# Fitting a Helix to an ABM Domain

How can one helix satisfy a surface that mixes greasy side chains, charged groups and exposed backbone? That is the problem posed by our target, an ABM domain-containing protein from Gammaproteobacteria. Burying nonpolar surface is favorable, but a buried polar group needs a partner to replace the water it loses. All structures and binding outcomes here are computed predictions, with nothing measured in an assay.

The target sequence: MEQVIELVSYTLVEGATEQDIVTATEQSHRFIATLPGFLYRSLSHDSATNRWTDIVYWQTMDDAKNAGEQFMACPDCQPLMGLIEQPSLVMQHQLIKMSSCSTQ

The starting design, a 90-residue minibinder: HEEEEGDYSEEEEREIEEKARRMNEEFKRRYEELVRRYPDPEELLREFEELLERARERARRRGIPDRTFRRYTNVYYYAVMRLVSYAENQ

Structure prediction before any mutation:
């Protein structure tokens, strides 16, 4: 099975800061990093559009789907969801066809 | 001791929270109906966004702050977006 990226991009609710979203993402990461198939995660910011992009690498699409179900029930993940300006949310799951990072 | 201007008292916060819980019970039922009725994720998303906007307007009229409304409904928005995302890569 091919590895998957989970790409989540958004802007923040009014009044939320960079420190808020970084802290909330780190809090969710304590849970996310323990899930089967987790490989890598990064949070990035585009200052021109003020959009944040959270990318997670999963070993399989099934791993990503299972993680998504657990994410919705995870208390440590609720602060992150509360910072997202809902209409701005973009979410994609894409099959990795080439990667320079070896994950054995 | 005095409360800050614009802030809610403990009693007011309890009342807001109770309103939000009842709103969320109804919203969850409506959400589950949409998921069953619209197996096509793109149609589901469109119908969900309409449901969400109507619920947000109702919540505002009942005195539920936007941040409280989002705290309860964020999980459903996230869930719909995940379903859409999975379908695009099936």
């Amino acid at each position: 099975m091919e590895q998957v990226i989970e790409l989540v991009s958004y802007t923040l609710v009014e009044g939320a800061t960079e420190q808020d979203i970084v802290t909330a993402t780190e809090q969710s990461h304590r849970f996310i990093a323990t899930l089967p198939g987790f490989l890598y995660r990064s949070l990035s910011h585009d200052s021109a559009t003020n959009r944040w992009t959270d990318i997670v690498y999963w070993q399989t699409m099934d791993d990503a789907k299972n993680a998504g179900e657990q994410f919705m029930a995870c208390p440590d993940c609720q602060p992150l969801m509360g910072l997202i300006e809902q209409p701005s949310l973009v979410m994609q799951h894409q099959l990795i066809k080439m990667s320079s990072c070896s994950t054995q | 001791h005095e409360e800050e201007e614009g802030d809610y008292s403990e009693e007011e916060e309890r009342e807001i929270e109770e309103k939000a819980r009842r709103m969320n019970e109804e919203f969850k039922r409506r959400y589950e109906e949409l998921v069953r009725r619209y197996p096509d994720p793109e149609e589901l998303l469109r119908e969900f966004e309409e449901l969400l906007e109507r619920a947000r307007e109702r919540a505002r009229r009942r005195g539920i702050p936007d941040r409280t409304f989002r705290r309860y409904t964020n999980v459903y928005y996230y869930a719909v977006m995940r379903l859409v995302s999975y379908a695009e890569n099936q």

The binder lays its third helix across helices and strands of the target. The middle of that helix meets target Phe71, Met72, Met81, Leu89 and Met91, while its later turns reach target Glu6, Lys65 and His93. Each round makes substitutions in the parent, the best design so far, and is judged against it.

## The face of helix 3

Round 1 changes binder Asn74 to Val and Tyr86 to Arg. This variant is predicted to engage the target far less strongly than the parent does. In the parent, Asn74 hydrogen-bonds to target Gln86 and the backbone of target Met81, while Tyr86 rests against target Lys65 and His93. The variant cannot be placed reliably on the target, so contacts cannot explain the loss or assign it to either substitution.

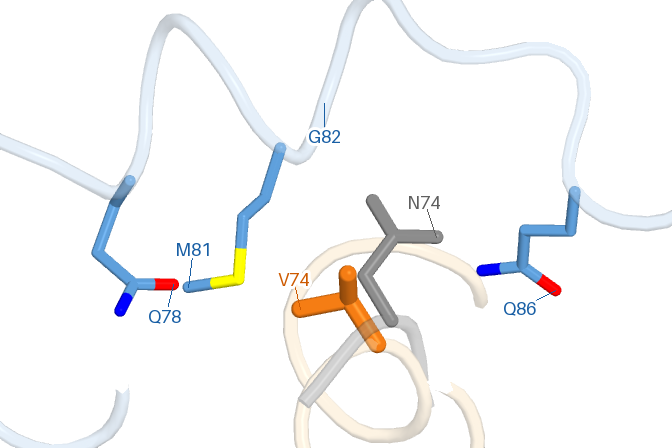
Binder Asn74 to Val, with the old side chain in gray, the new one in orange, and target Gln78, Met81, Gly82 and Gln86 in blue. The close-ups each come from a single predicted structure, whose polar contacts are dashed; the text counts only contacts that most of the models share.

In round 2, once binder Arg70 to Ile and Arg82 to Thr are in the sequence, affinity is expected to be about unchanged. Thr82 only grazes the target, giving up the arginine's salt bridge to target Glu6. Ile70 meets target Gly82, and binder Tyr31 reaches target Met72, so gains may offset losses. The parent stays.

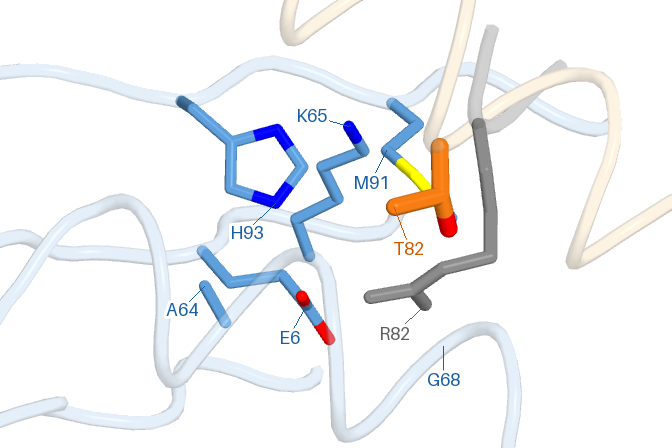
Binder Arg82 to Thr near target Glu6, Ala64, Lys65, Met91 and His93.

In round 3, predicted affinity following binder Tyr78 to Met turns out higher. The methionine keeps the tyrosine's contacts with target Phe71, Met81 and Met91, though not Ile84. A flexible chain with no hydroxyl to bury plausibly suits this nonpolar patch better. Nearby hydrogen bonds also rearrange, with binder Arg70 gaining one to the backbone of target Gly82. Met78 is carried forward.

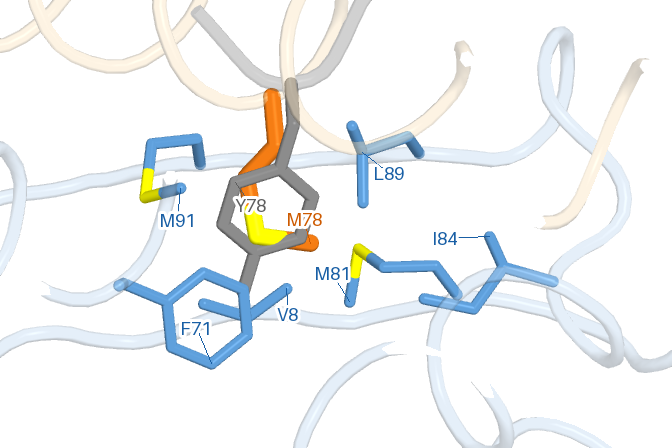
Binder Tyr78 to Met among target Val8, Phe71, Met81, Ile84 and Met91.

## Along the target's strands and their neighbors

Round 4 assesses binder Leu52 to Lys, in helix 2, with Met81 to Tyr; the variant is predicted to underperform the parent. Lys52 gains a hydrogen bond to target Gln86. Tyr81 still touches target Leu89 but loses the methionine's contact with target Met91. Poorer nonpolar packing may outweigh the new bond, and neither substitution is kept.

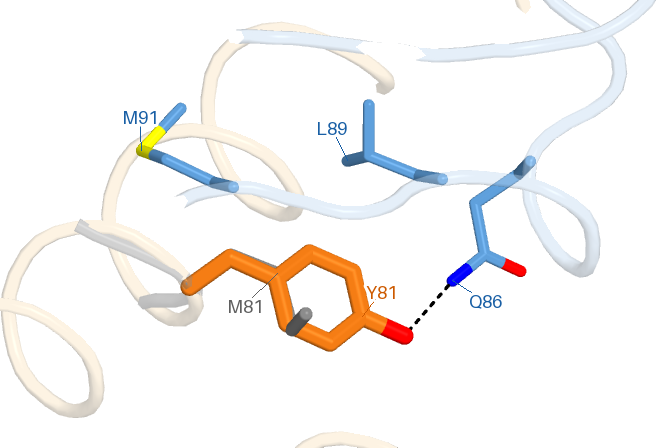
Binder Met81 to Tyr beside target Gln86, Leu89 and Met91.

In round 5, modelled binding after binder Arg82 to Lys and Asn89 to Thr remains comparable. Lysine preserves the salt bridge to target Glu6, and threonine preserves the hydrogen bond to the backbone of target His93. Each seems to do its predecessor's job, and the parent stands.

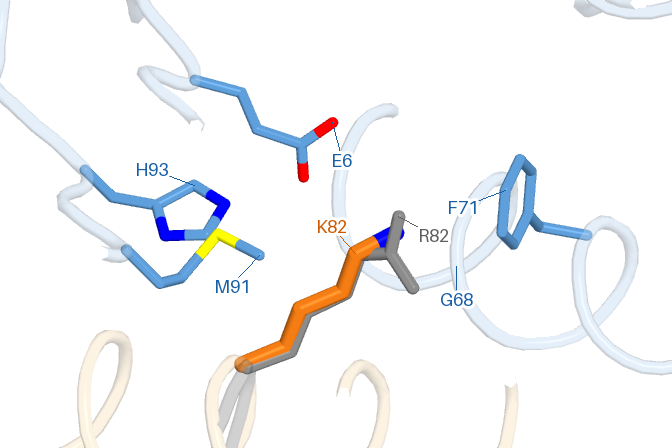
Binder Arg82 to Lys with target Glu6, Gly68, Met91 and His93.

For round 6, the model suggests that binder Tyr86 to Asp hinders recognition of the target. The ring lies against target Met61, Lys65 and His93, whereas aspartate reaches only Lys65, forming a salt bridge. A charge pair, which must compete with water, apparently cannot repay the lost aromatic coverage. Tyr86 stays.

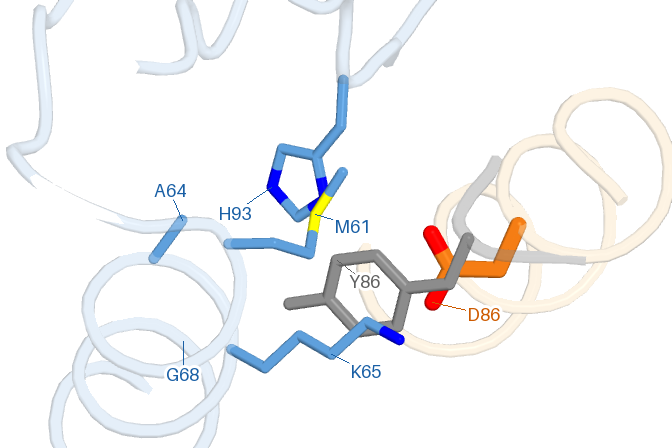
Binder Tyr86 to Asp near target Met61, Lys65 and His93.

Round 7 changes binder Tyr77 to Trp and Arg82 to His. The variant is predicted to engage the target much less strongly than the parent and is set aside. Trp77 touches target Gln86 and Leu89, as tyrosine does, while His82 loses the salt bridge to target Glu6. Round 2 loses that bridge without a net penalty, however, so these contacts do not explain the size of the drop.

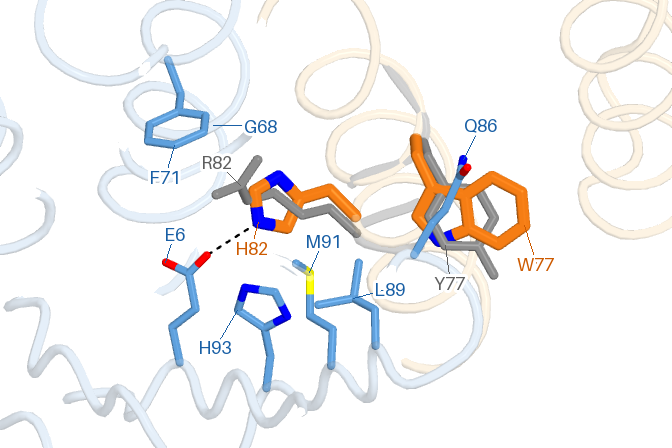
Binder Arg82 to His and Tyr77 to Trp with target Glu6, Gln86, Leu89, Met91 and His93.

In round 8, with binder Tyr77 to Ser and Arg82 to Phe in place, expected affinity is roughly unchanged. Ser77 hydrogen-bonds to target Gln86 but no longer reaches target Leu89. Phe82 trades the salt bridge for a place against target Ala64, Lys65, Met91 and His93, which suggests that packing can stand in for charge here. The parent is retained.

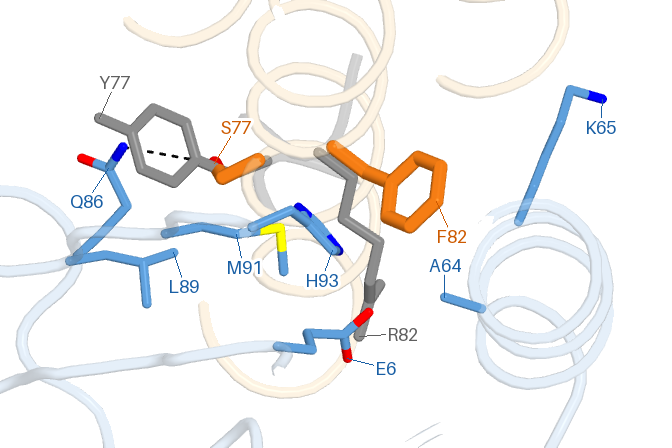
Binder Arg82 to Phe and Tyr77 to Ser with target Glu6, Lys65, Gln86, Leu89 and His93.

In round 9, computed affinity following binder Met81 to Leu turns out about the same. Leucine keeps the contact with target Leu89 and loses the one with target Met91. That Met91 contact thus seems dispensable, and its loss alone is unlikely to explain round 4. The parent keeps its methionine.

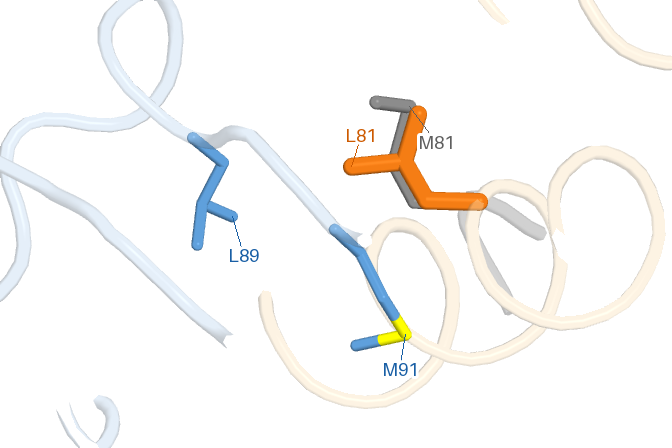
Binder Met81 to Leu beside target Leu89 and Met91.

## Around target Met81

Round 10 assesses binder Asn74 to Leu; the variant is predicted to outperform the parent by a wide margin. Asparagine hydrogen-bonds to the backbone of target Met81 and Ile84. Leucine gives up those bonds and nestles among target Met81, Ile84, Gln86 and Leu89. The likely gain comes from filling a largely nonpolar hollow without stripping water from an amide. The valine of round 1 is also nonpolar, but it is shorter, less suited to a helix and accompanied by a second substitution. Leu74 joins the parent.

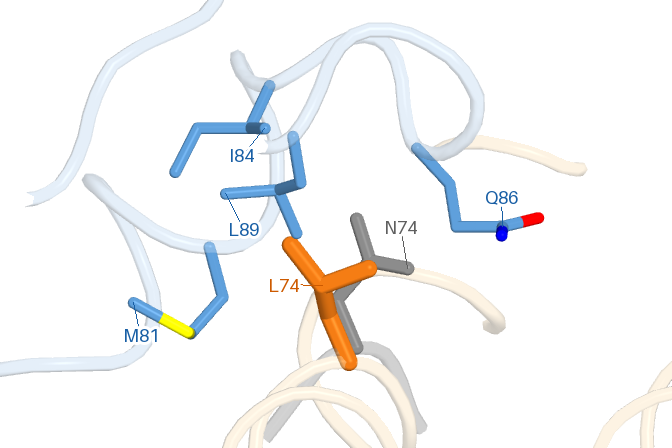
Binder Asn74 to Leu among target Met81, Ile84, Gln86 and Leu89.

For round 11, the model suggests that binder Val75 to Ile has little effect on recognition. Both side chains touch target Met72 and Met81, and isoleucine also reaches target Phe71. Valine appears to cover this patch adequately, and it stays.

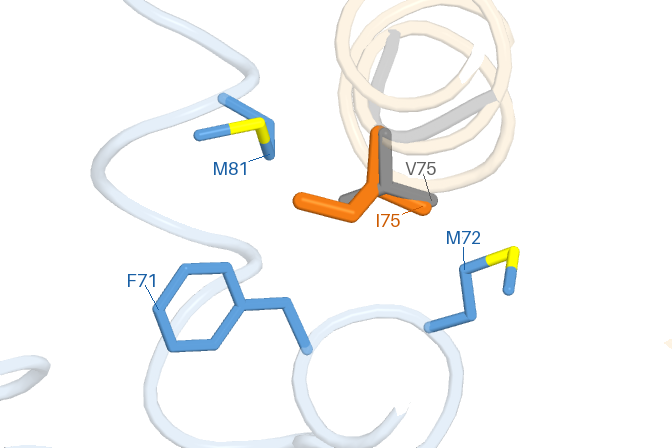
Binder Val75 to Ile beside target Phe71, Met72 and Met81.

## The flanks of the site and the supporting helices

In round 12, modelled binding after binder His1 to Tyr and Leu52 to Lys deteriorates. Tyr1 reaches target Leu83, where histidine has no lasting contact, and Lys52 again hydrogen-bonds to target Gln86. Meanwhile, binder Leu74 and Met81 lose target Leu89, and binder Ala79 loses target Met72. The peripheral gains may come at the expense of central packing. Both substitutions are dropped.

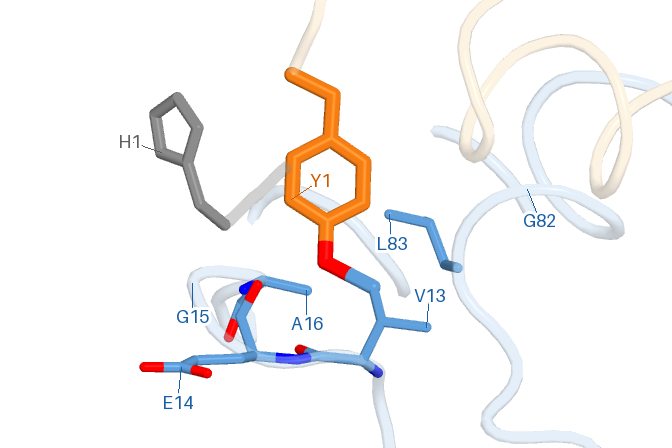
Binder His1 to Tyr near target Val13, Gly82 and Leu83, with the old binder overlaid on the new pose.

Round 13 changes binder Ser85 to Leu, and the variant is predicted to engage the target less strongly than the parent. Serine hydrogen-bonds to both the backbone and the side chain of target His93. Leucine touches target Met91, Gln92 and His93 but makes neither bond. This stretch of strand seems to prefer a small polar partner, and Ser85 stays.

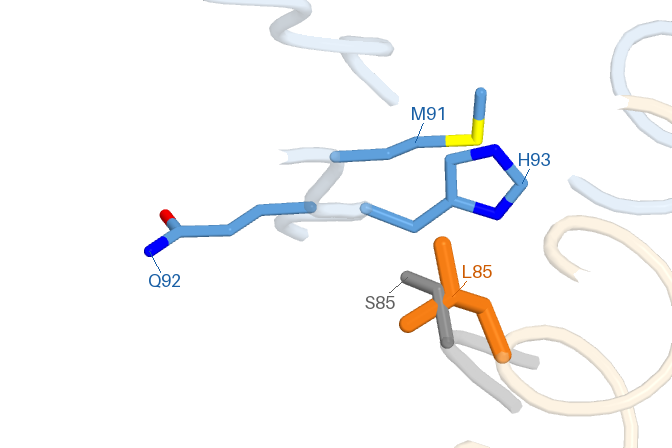
Binder Ser85 to Leu against target Met91, Gln92 and His93.

In round 14, once binder Leu52 to Phe and Met81 to Leu are in the sequence, affinity is expected to be higher. Phe52 leans on target Gln86, which Leu52 only brushes. Leu81 holds target Leu89 and Met91 while letting go of Val90, and binder Arg71 gains a hydrogen bond to target Gln78. The neutral result of round 9 points toward Phe52 as the cause, but that round has a different parent, so the credit remains uncertain. Both are carried forward.

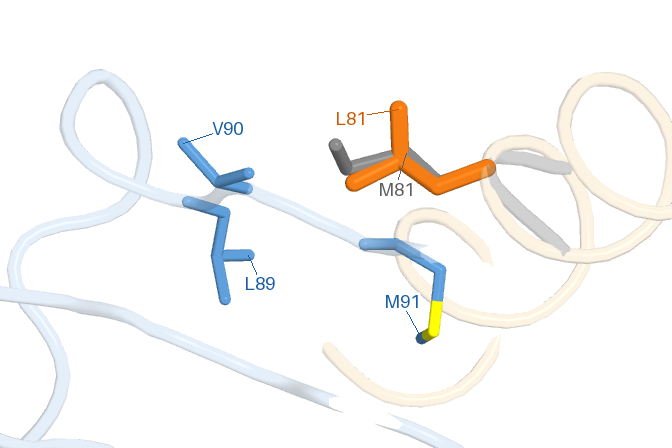
Binder Met81 to Leu with target Leu89, Val90 and Met91.

In round 15, predicted affinity following binder Glu13 to Arg and Val35 to Lys turns out essentially unchanged. Both positions lie in helix 1 and make no persistent contact with the target before or after, which probably explains why the added positive charge matters so little. The parent stands.

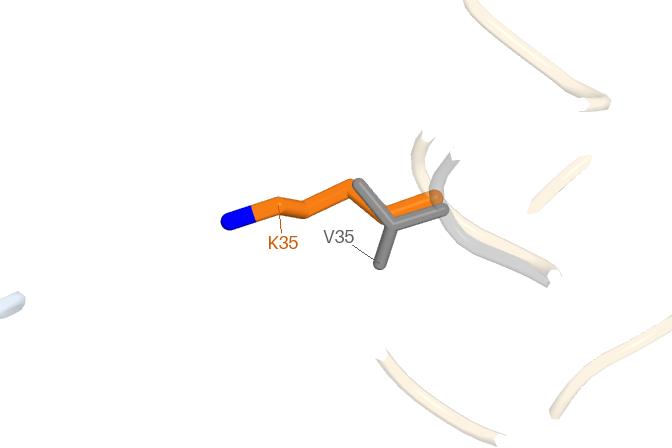
Binder Val35 to Lys, with no target residue close enough to be drawn.

Round 16 assesses binder Arg70 to Tyr and Tyr77 to Asn; the variant is predicted to fall far short of the parent. Tyr70 touches target Val13, Gly82 and Gln86 but lacks the arginine's hydrogen bond to the Gly82 backbone. Asn77 scarcely reaches target Gln86 and Leu89, and the tyrosine's hydrogen bond to Gln86 is gone. The combined losses may loosen the hold on this region, although round 8 cautions against blaming a smaller residue 77 alone. Neither substitution is kept.

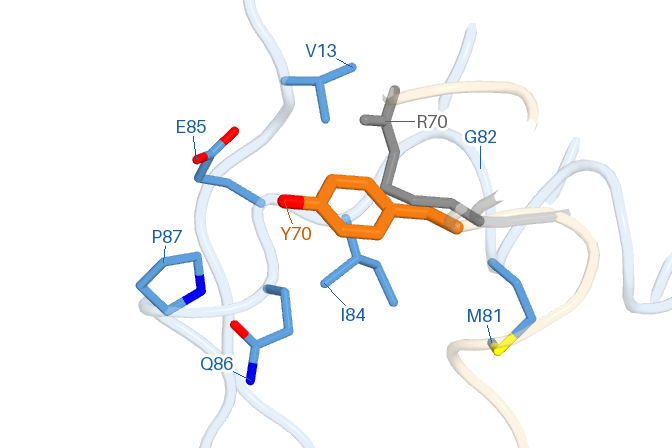
Binder Arg70 to Tyr near target Val13, Gly82, Ile84 and Gln86.

## The whole interface

The best design is the round 14 variant, which carries binder Leu52 to Phe, Asn74 to Leu, Tyr78 to Met and Met81 to Leu. Its predicted binding is far better than that of the start, and its interface is modelled with confidence.

Its sequence: HEEEEGDYSEEEEREIEEKARRMNEEFKRRYEELVRRYPDPEELLREFEELFERARERARRRGIPDRTFRRYTLVYYMAVLRLVSYAENQ

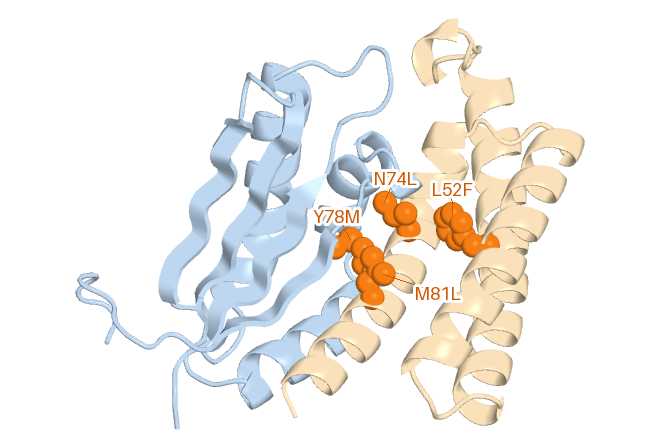
The final complex, with the target in pale blue, the binder in pale orange and the side chains that differ from the start as orange spheres.

The predictions favor a helix with a nonpolar middle. The clearest support is for leucine at binder position 74 and methionine at 78, which together cover target Val8, Met81, Ile84, Leu89 and Met91. Valine or isoleucine serves at binder position 75, and leucine or methionine at 81, with Leu81 and Phe52 favored as a pair.

Around that middle, the predictions favor a small hydrogen-bonding serine at binder position 85, facing target His93, and a broad tyrosine ring at 86. Arginine or lysine at binder position 82 pairs with target Glu6, although some variants fare as well without that charge.

The substitutions to avoid in the binder are Ser85 to Leu and Tyr86 to Asp. The predictions also disfavor Val74 with Arg86, Trp77 with His82, Tyr70 with Asn77, and both pairs containing Lys52, without isolating a culprit in any of them. A new hydrogen bond or salt bridge at the rim appears to be a poor trade if it disturbs the packing at the center.